# An antibody against an arginine-rich face of a phage head-tail adaptor

How do you grip a surface covered in long, flexible, positively charged side chains? Acids can pair with them, but both partners must shed water to do so, and charge alone seldom fixes a binder in one orientation. That is our problem on a phage head-tail adaptor from Alphaproteobacteria, where arginines and a lysine share a patch with a tryptophan.

Here is the target: MALLDIDAGRLTARLVLERPGAVEDGQGGAATGFVELARVWALVEPRSFAEEEKGPGLVATVTHHVTVRARGDLVAGQRFRKGARVFDILAVRDPDETGRFQLALCREVTG

And here is our starting antibody Fv: VH: QVQLQESGPGLVKPSQTLSLTCSFSGFSINAEGIEVGWIRQPSGKGLEWLAYIGRDDDTVYNPSLKSRLTISKDTSKNQVSLKITSVTAADTAVYFCARQYDNNADYWGQGTLVTVSS VL: DIQMTQSTSSLSASVGDRVTITCRASQRIADNLAWYQQKPGKAVKLLIYYADNLQSGVPSRFSGSGSGTDYTLTISSLQQEDFATYFCQQIFASPYTFGQGTKLEIK

This is the structural model for those sequences.
Amino acid sequence: MALLDIDAGRLTARLVLERPGAVEDGQGGAATGFVELARVWALVEPRSFAEEEKGPGLVATVTHHVTVRARGDLVAGQRFRKGARVFDILAVRDPDETGRFQLALCREVTG
Amino acid sequence: QVQLQESGPGLVKPSQTLSLTCSFSGFSINAEGIEVGWIRQPSGKGLEWLAYIGRDDDTVYNPSLKSRLTISKDTSKNQVSLKITSVTAADTAVYFCARQYDNNADYWGQGTLVTVSS
Amino acid sequence: DIQMTQSTSSLSASVGDRVTITCRASQRIADNLAWYQQKPGKAVKLLIYYADNLQSGVPSRFSGSGSGTDYTLTISSLQQEDFATYFCQQIFASPYTFGQGTKLEIK
């Protein structure tokens, strides 16, 4: 598939990037939770159901494409948050092979 | 043309609340990717980022000051306001309003001096 | 917090000189680095965003470089109007901290 040109001016959604982290449990140990890593500008693109009929696996569970400027610390297992909405990061790719941007393949968490 | 201008009280007594207003023109705070916020510079010292507010009322505060800071906007007046509670002499600084695009402060006001003194 | 260190607080130079100003981050910031120019009585100006992108309206004698933790602002041929204080800022993680500044003075 041909790569799309990425325009940084399209990165207009303000998201909180969160990583897994230890949260004090009040018992002298630690519980797993999420901590804020950064706030980023992003392009958030919903994926339609018709575009996701490619067979089993990761593509079938992706609900959103989230593009940000490249970060050395953006990896699967992190998540984006916008208010109550949460987007689990399933995979990260270089969308235009320039090293300037990263594309996060995300699943929105539903209650 | 993009312009930002700060207004503030000049002198504030310790323990009071410092209130600042930024009036801007040449852009809308509701434009995509735009935030407006505050940076300060104590005399002879470096710049300290304080807070930004954007289109969806998303706010970002400097964590070391978060408990004392409130940023708000009035879109109809093209204004952004900052309040700092319980001020001390350490809050004496020149306060700058700035527009932020893609995390970079691309337009700044000229700054307003606020002195905290008894 | 990410500390930004500009090791030189003051630098003397002459018109026409090539000048470099350095900025070091306390951790990797993935080119999330801006450079600003401050002159007394004037609004601060953005020069460089994301380490090496020249802001519109900024003369081409300004350039940025670096990666990881070490970043450089270069002025290729210093002009009279370039005597100012220069700050770096990391925009990688909150709080978005600034370097302490480098004052560029006429020799």

Every structure and outcome here is a computer prediction, and none has been measured. We compare each variant with the baseline, the best design so far. Numbering runs sequentially along each chain, with no antibody scheme. Binder residues are marked heavy-chain or light-chain, and all others belong to the target.

## The heavy-chain loops around Arg14 and Trp41

We begin with heavy-chain Asn103→Trp/light-chain Ala93→Ile. The asparagine, in CDR-H3, hydrogen-bonds to the target's Arg14 and Trp41, while the alanine, in CDR-L3, grazes Leu37. Here the pair lowers predicted binding. No reliable pose emerges, so we can only suspect that tryptophan is too bulky for this polar spot.

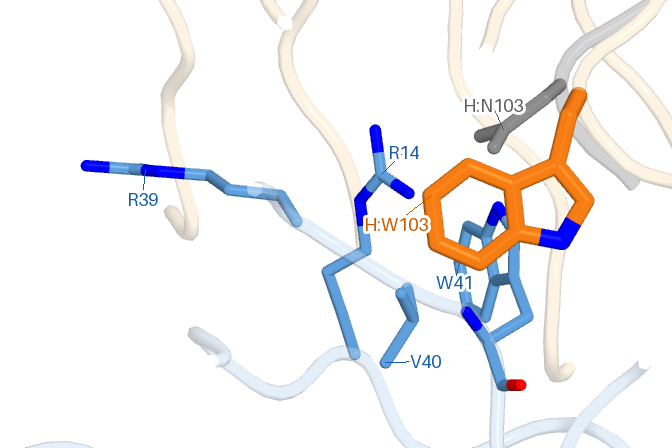
Heavy-chain Asn103→Trp is laid onto the baseline pose near Arg14, Arg39 and Trp41, with the old side chain gray, the new one orange and target residues blue. These views use one predicted model apiece and draw its polar contacts as dashes; the description keeps to bonds found in a majority of the models.

Now take heavy-chain Ile34→Leu/Asn103→His, which replaces the same hydrogen-bonding asparagine and a CDR-H1 isoleucine that brushes Trp41. This leaves the antibody a weaker predicted binder, with an uncertain pose. Histidine can hydrogen-bond too, but perhaps with unsuitable geometry; either swap could be responsible.

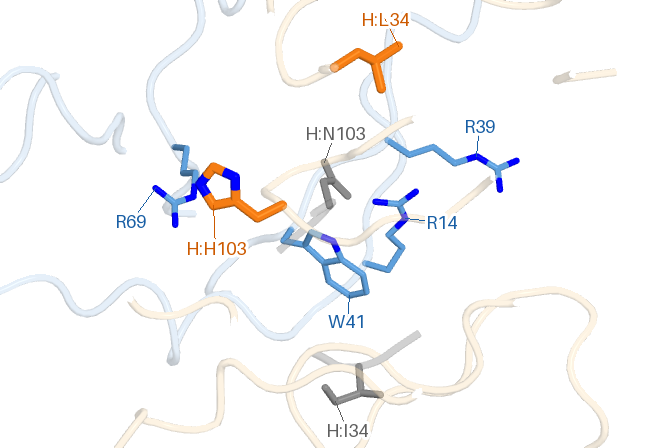
Heavy-chain Ile34→Leu/Asn103→His is shown with target Arg14, Arg39, Trp41 and Arg69.

In heavy-chain Asp56→Glu/Asn103→Glu, we lengthen a CDR-H2 acid that pairs with Lys82 and put a charge where the asparagine meets Arg14. The variant is predicted to be affinity-lowering, and its placement is unresolved. Adding negative charge is apparently not enough, even on this positive surface.

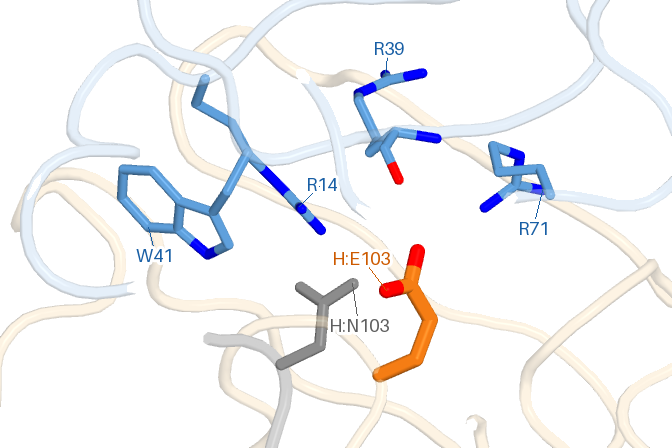
Heavy-chain Asn103→Glu is shown with target Arg14, Arg39, Trp41 and Arg71.

Heavy-chain Glu35→Val changes a CDR-H1 residue that forms a salt bridge with Arg14 and rests against Trp41. Compared with the baseline, it produces looser computed binding. We get no dependable structure, but valine cannot make that bridge, which this baseline probably relies on.

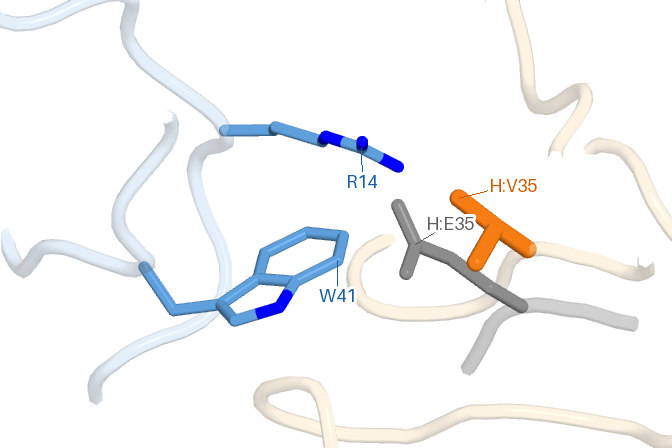
Heavy-chain Glu35→Val appears beside target Arg14 and Trp41.

Nearby, heavy-chain Gly33→Leu adds a side chain where glycine only skims Thr12 and Trp41. Incorporating it is expected to boost affinity greatly. The leucine lies against Gly9 and Trp41, and heavy-chain Arg55 gains a hydrogen bond to the Thr12 backbone. Filling space beside the tryptophan ring likely helps seat the loop. This becomes our baseline.

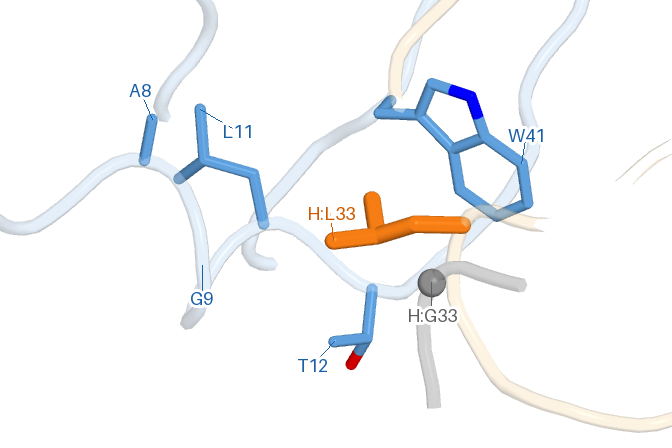
Heavy-chain Gly33→Leu appears among target Ala8, Gly9, Leu11, Thr12 and Trp41.

## From Arg69 across to Arg39 and Thr12

Heavy-chain Asp102→Ile replaces the CDR-H3 acid that forms a salt bridge with Arg69. Against the baseline, the prediction is far worse. No trustworthy pose remains, plausibly because a hydrocarbon offers the arginine no countercharge.

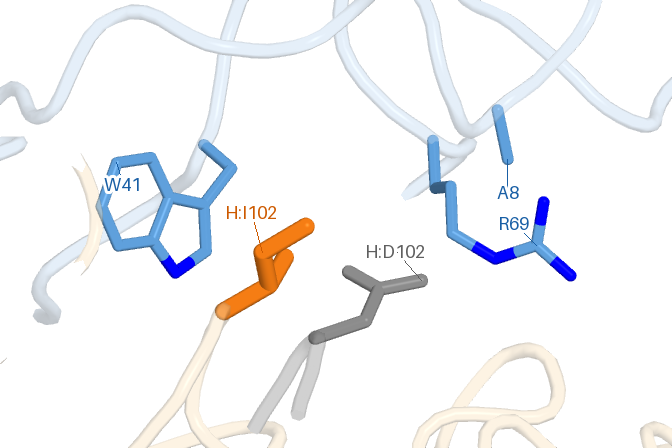
Heavy-chain Asp102→Ile is drawn with target Ala8, Trp41 and Arg69.

Next comes heavy-chain Asp58→Met/Asn103→Ile. In this baseline, the CDR-H2 aspartate pairs with Arg39 and the asparagine hydrogen-bonds to Arg14. Here the swaps sharply lower predicted binding. The pose is uncertain; removing polar partners from both arginines is a likely cause, though we cannot divide the blame.

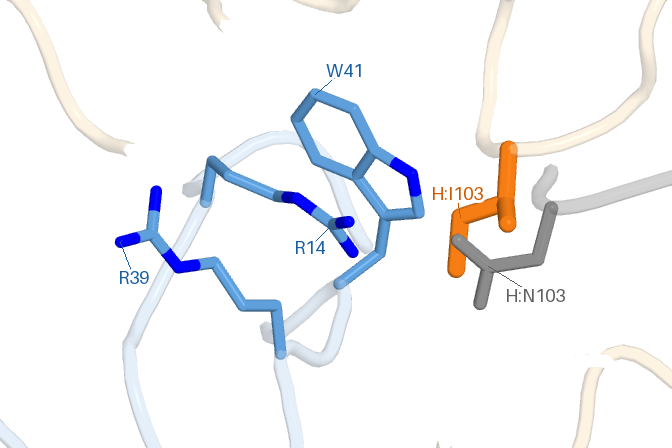
Heavy-chain Asn103→Ile is drawn with target Arg14, Arg39 and Trp41.

Consider heavy-chain Glu32→Pro/light-chain Asn32→His. The CDR-H1 glutamate leans on Thr12, and the CDR-L1 asparagine just reaches Ala70. Together they leave the antibody a stronger predicted binder, and we carry both forward. Proline keeps the Thr12 contact, while histidine lightly meets Arg69, Ala70 and Arg71. Heavy-chain Arg55 now touches Trp41, and heavy-chain Asp58 gains a bridge to Arg14. Proline may stiffen its loop, but neither swap is tested alone.

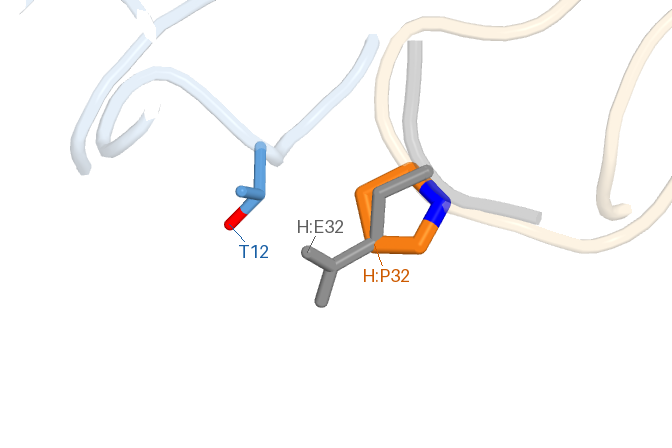
Heavy-chain Glu32→Pro is shown beside target Thr12.

Light-chain Tyr50→Gln exchanges a CDR-L2 ring lying against Arg69 for an amide. This variant is predicted to be roughly affinity-preserving. Glutamine rests on the same arginine, suggesting that the contact needs no aromatic ring. The baseline keeps its tyrosine.

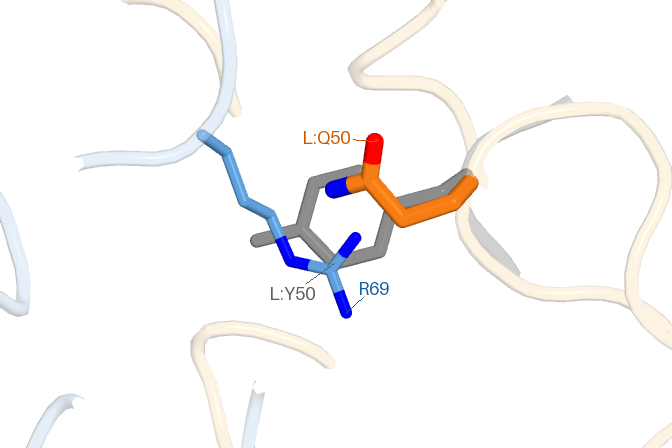
Light-chain Tyr50→Gln is shown beside target Arg69.

Heavy-chain Asp102→Ala trims the salt-bridge partner of Arg69 to a methyl group. Compared with the baseline, it produces much looser modelled binding. Alanine merely grazes Trp41, and the bridge is gone. Heavy-chain Arg55 leaves Trp41 and heavy-chain Asp58 leaves Arg14, although light-chain Tyr96 gains a hydrogen bond to the Arg39 backbone. Since small and bulky replacements both fare badly, the missing carboxylate is the likely explanation.

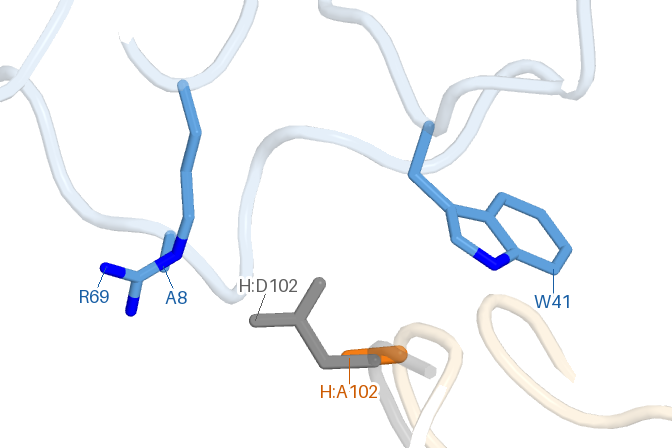
Heavy-chain Asp102→Ala appears with target Ala8, Trp41 and Arg69.

## The contacts of CDR-H1 and CDR-L3

Now we have heavy-chain Pro32→Ile/light-chain Phe92→Ile. The proline touches Thr12; the phenylalanine lies against Arg71 and Asp73 and makes a backbone hydrogen bond to Arg71. Incorporating both isoleucines is expected to reduce affinity severely. The contacts of these positions with Thr12 and Arg71 survive, but Asp73 is released. Heavy-chain Leu33 loses Gly9 and heavy-chain Arg55 loses its Thr12 bond, while light-chain Tyr96 bonds to the Arg39 backbone. The interface seems to shift, and either swap could drive that.

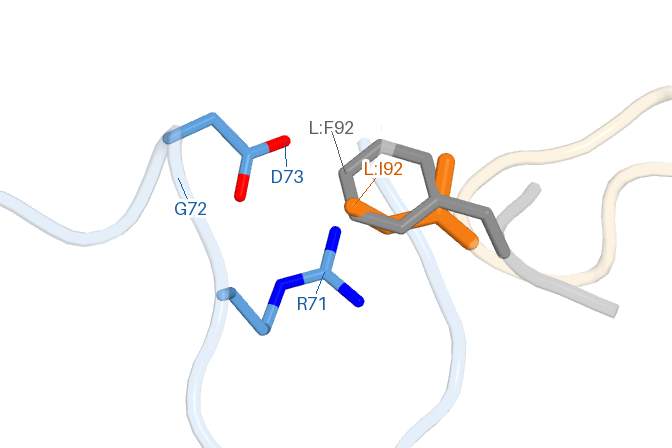
Light-chain Phe92→Ile appears with target Arg71, Gly72 and Asp73.

Heavy-chain Leu33→Arg/light-chain Ser94→Glu replaces the leucine on Gly9 and Trp41, along with a serine that has no lasting target contact. Against the baseline, the prediction is far better, and we adopt both swaps.

The new arginine lies along Gly9, Leu11, Thr12 and Trp41 and hydrogen-bonds to the backbones of Ala8 and Leu11. The glutamate bridges to Arg14, rests on Arg39 and bonds to its backbone. Light-chain Tyr96 also bonds to Arg14, heavy-chain Asp58 trades Arg14 and Arg39 for Lys82, and heavy-chain Arg55 leaves Trp41. Each newcomer sits near a like charge, the arginine near Arg69 and the glutamate near Glu36, but the added bonds presumably outweigh the repulsion.

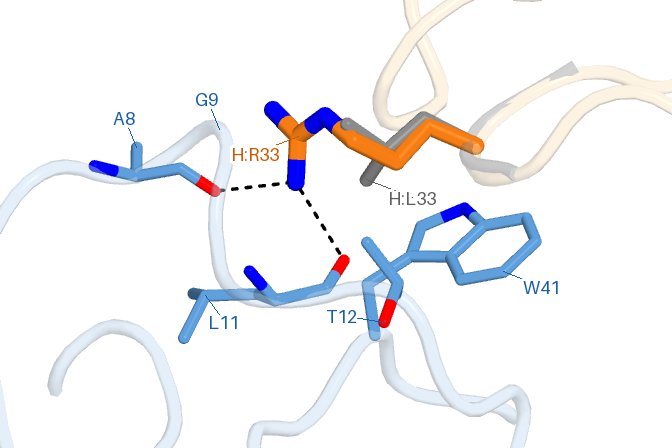
Heavy-chain Leu33→Arg is drawn among target Ala8, Gly9, Leu11, Thr12 and Trp41.

With heavy-chain Pro32→Ile/Glu35→Ile, we change the proline on Thr12 and the acid that meets Arg14 and Trp41. The variant is computed to be about affinity-preserving, so the baseline stands. The first isoleucine keeps Thr12, while the second scarcely reaches Arg14 or Trp41. Heavy-chain Asp58 switches from Lys82 back to Arg14 and Arg39. Why is losing this glutamate tolerated now? Perhaps Arg14 has enough other partners, including light-chain Glu94.

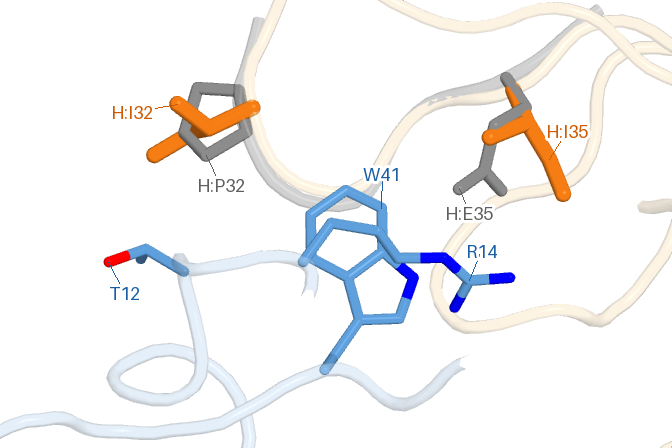
Heavy-chain Pro32→Ile/Glu35→Ile is drawn with target Thr12, Arg14 and Trp41.

Heavy-chain Arg33→Trp/Asn103→Glu replaces the arginine bonded to the Ala8 and Leu11 backbones and the asparagine bonded to Arg14. Here the pair lowers predicted binding steeply. Tryptophan keeps the Leu11 bond and much of the packing but loses Ala8, and the new glutamate bridges to Arg14. Heavy-chain Glu35 slips off Trp41, and heavy-chain Asp58 trades Lys82 for Arg39. The lost backbone bond may matter, or acids may be crowding around Arg14.

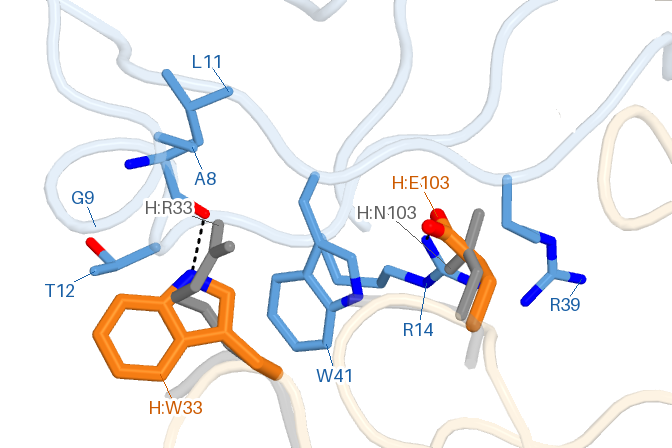
Heavy-chain Arg33→Trp/Asn103→Glu is shown with target Ala8, Leu11, Arg14, Trp41 and their neighbors.

Light-chain Phe92→His puts a polar ring where phenylalanine meets Arg71 and Asp73. It leaves the antibody about as good a predicted binder, and we retain phenylalanine. Histidine keeps the packing and backbone bond with Arg71 and adds a hydrogen bond to it. Like isoleucine, it loses Asp73, so a flat ring against Arg71 may be the more useful feature.

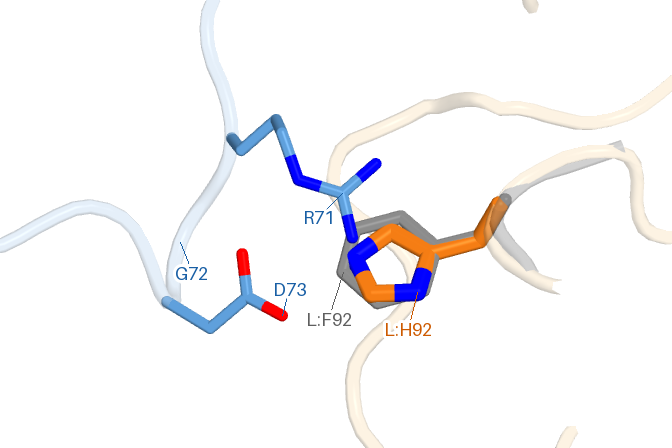
Light-chain Phe92→His is shown with target Arg71, Gly72 and Asp73.

Light-chain Glu94→Gln neutralizes the acid that holds Arg14 and the Arg39 backbone, close to Glu36. Compared with the baseline, it produces looser predicted binding. Glutamine gives up those contacts and hydrogen-bonds to Glu36. Light-chain Tyr96 loses Arg14, and heavy-chain Asp58 moves from Lys82 to Arg14 and Arg39. Because the side chain's size hardly changes, the charge probably earns its place.

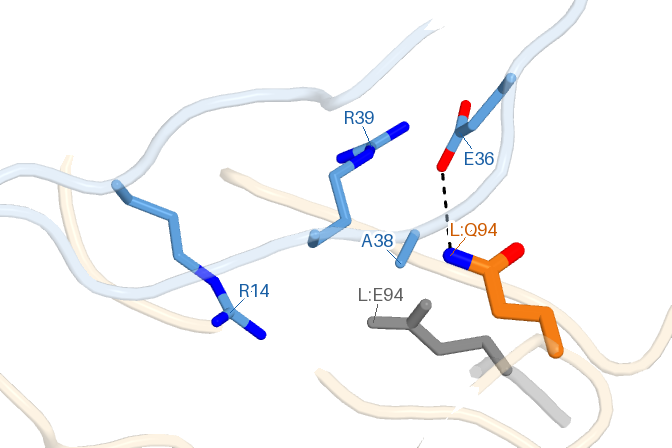
Light-chain Glu94→Gln appears with target Arg14, Glu36, Ala38 and Arg39.

## The whole interface

The best design carries heavy-chain Glu32→Pro/Gly33→Arg and light-chain Asn32→His/Ser94→Glu. Its interface is confidently modelled, and it is predicted to bind far better than the start.

Its sequence is: VH: QVQLQESGPGLVKPSQTLSLTCSFSGFSINAPRIEVGWIRQPSGKGLEWLAYIGRDDDTVYNPSLKSRLTISKDTSKNQVSLKITSVTAADTAVYFCARQYDNNADYWGQGTLVTVSS VL: DIQMTQSTSSLSASVGDRVTITCRASQRIADHLAWYQQKPGKAVKLLIYYADNLQSGVPSRFSGSGSGTDYTLTISSLQQEDFATYFCQQIFAEPYTFGQGTKLEIK

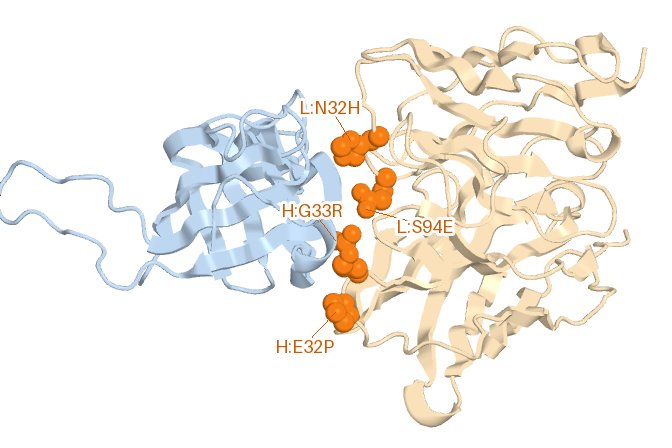
The final complex shows the target in pale blue and the binder in pale orange, with side chains that differ from the start as orange spheres.

So what does this target want? The predictions favor precisely placed acids, above all heavy-chain Asp102 against Arg69, and also light-chain Glu94 against Arg14. Heavy-chain Glu35 seems to matter most when Arg14 has few other partners. At heavy-chain position 33, they favor a side chain that fills the space by Gly9 and Trp41: leucine helps by itself, and arginine, tested alongside light-chain Glu94, also bonds to the target's backbone.

They also lean toward a small neutral amide at heavy-chain 103, though its replacements always come with another swap, and toward a flat ring at light-chain 92. Light-chain 50 accepts tyrosine or glutamine. What they disfavor is leaving heavy-chain 33 bare, stripping an arginine of a polar partner with no substitute nearby, and adding acids simply because the target is positive.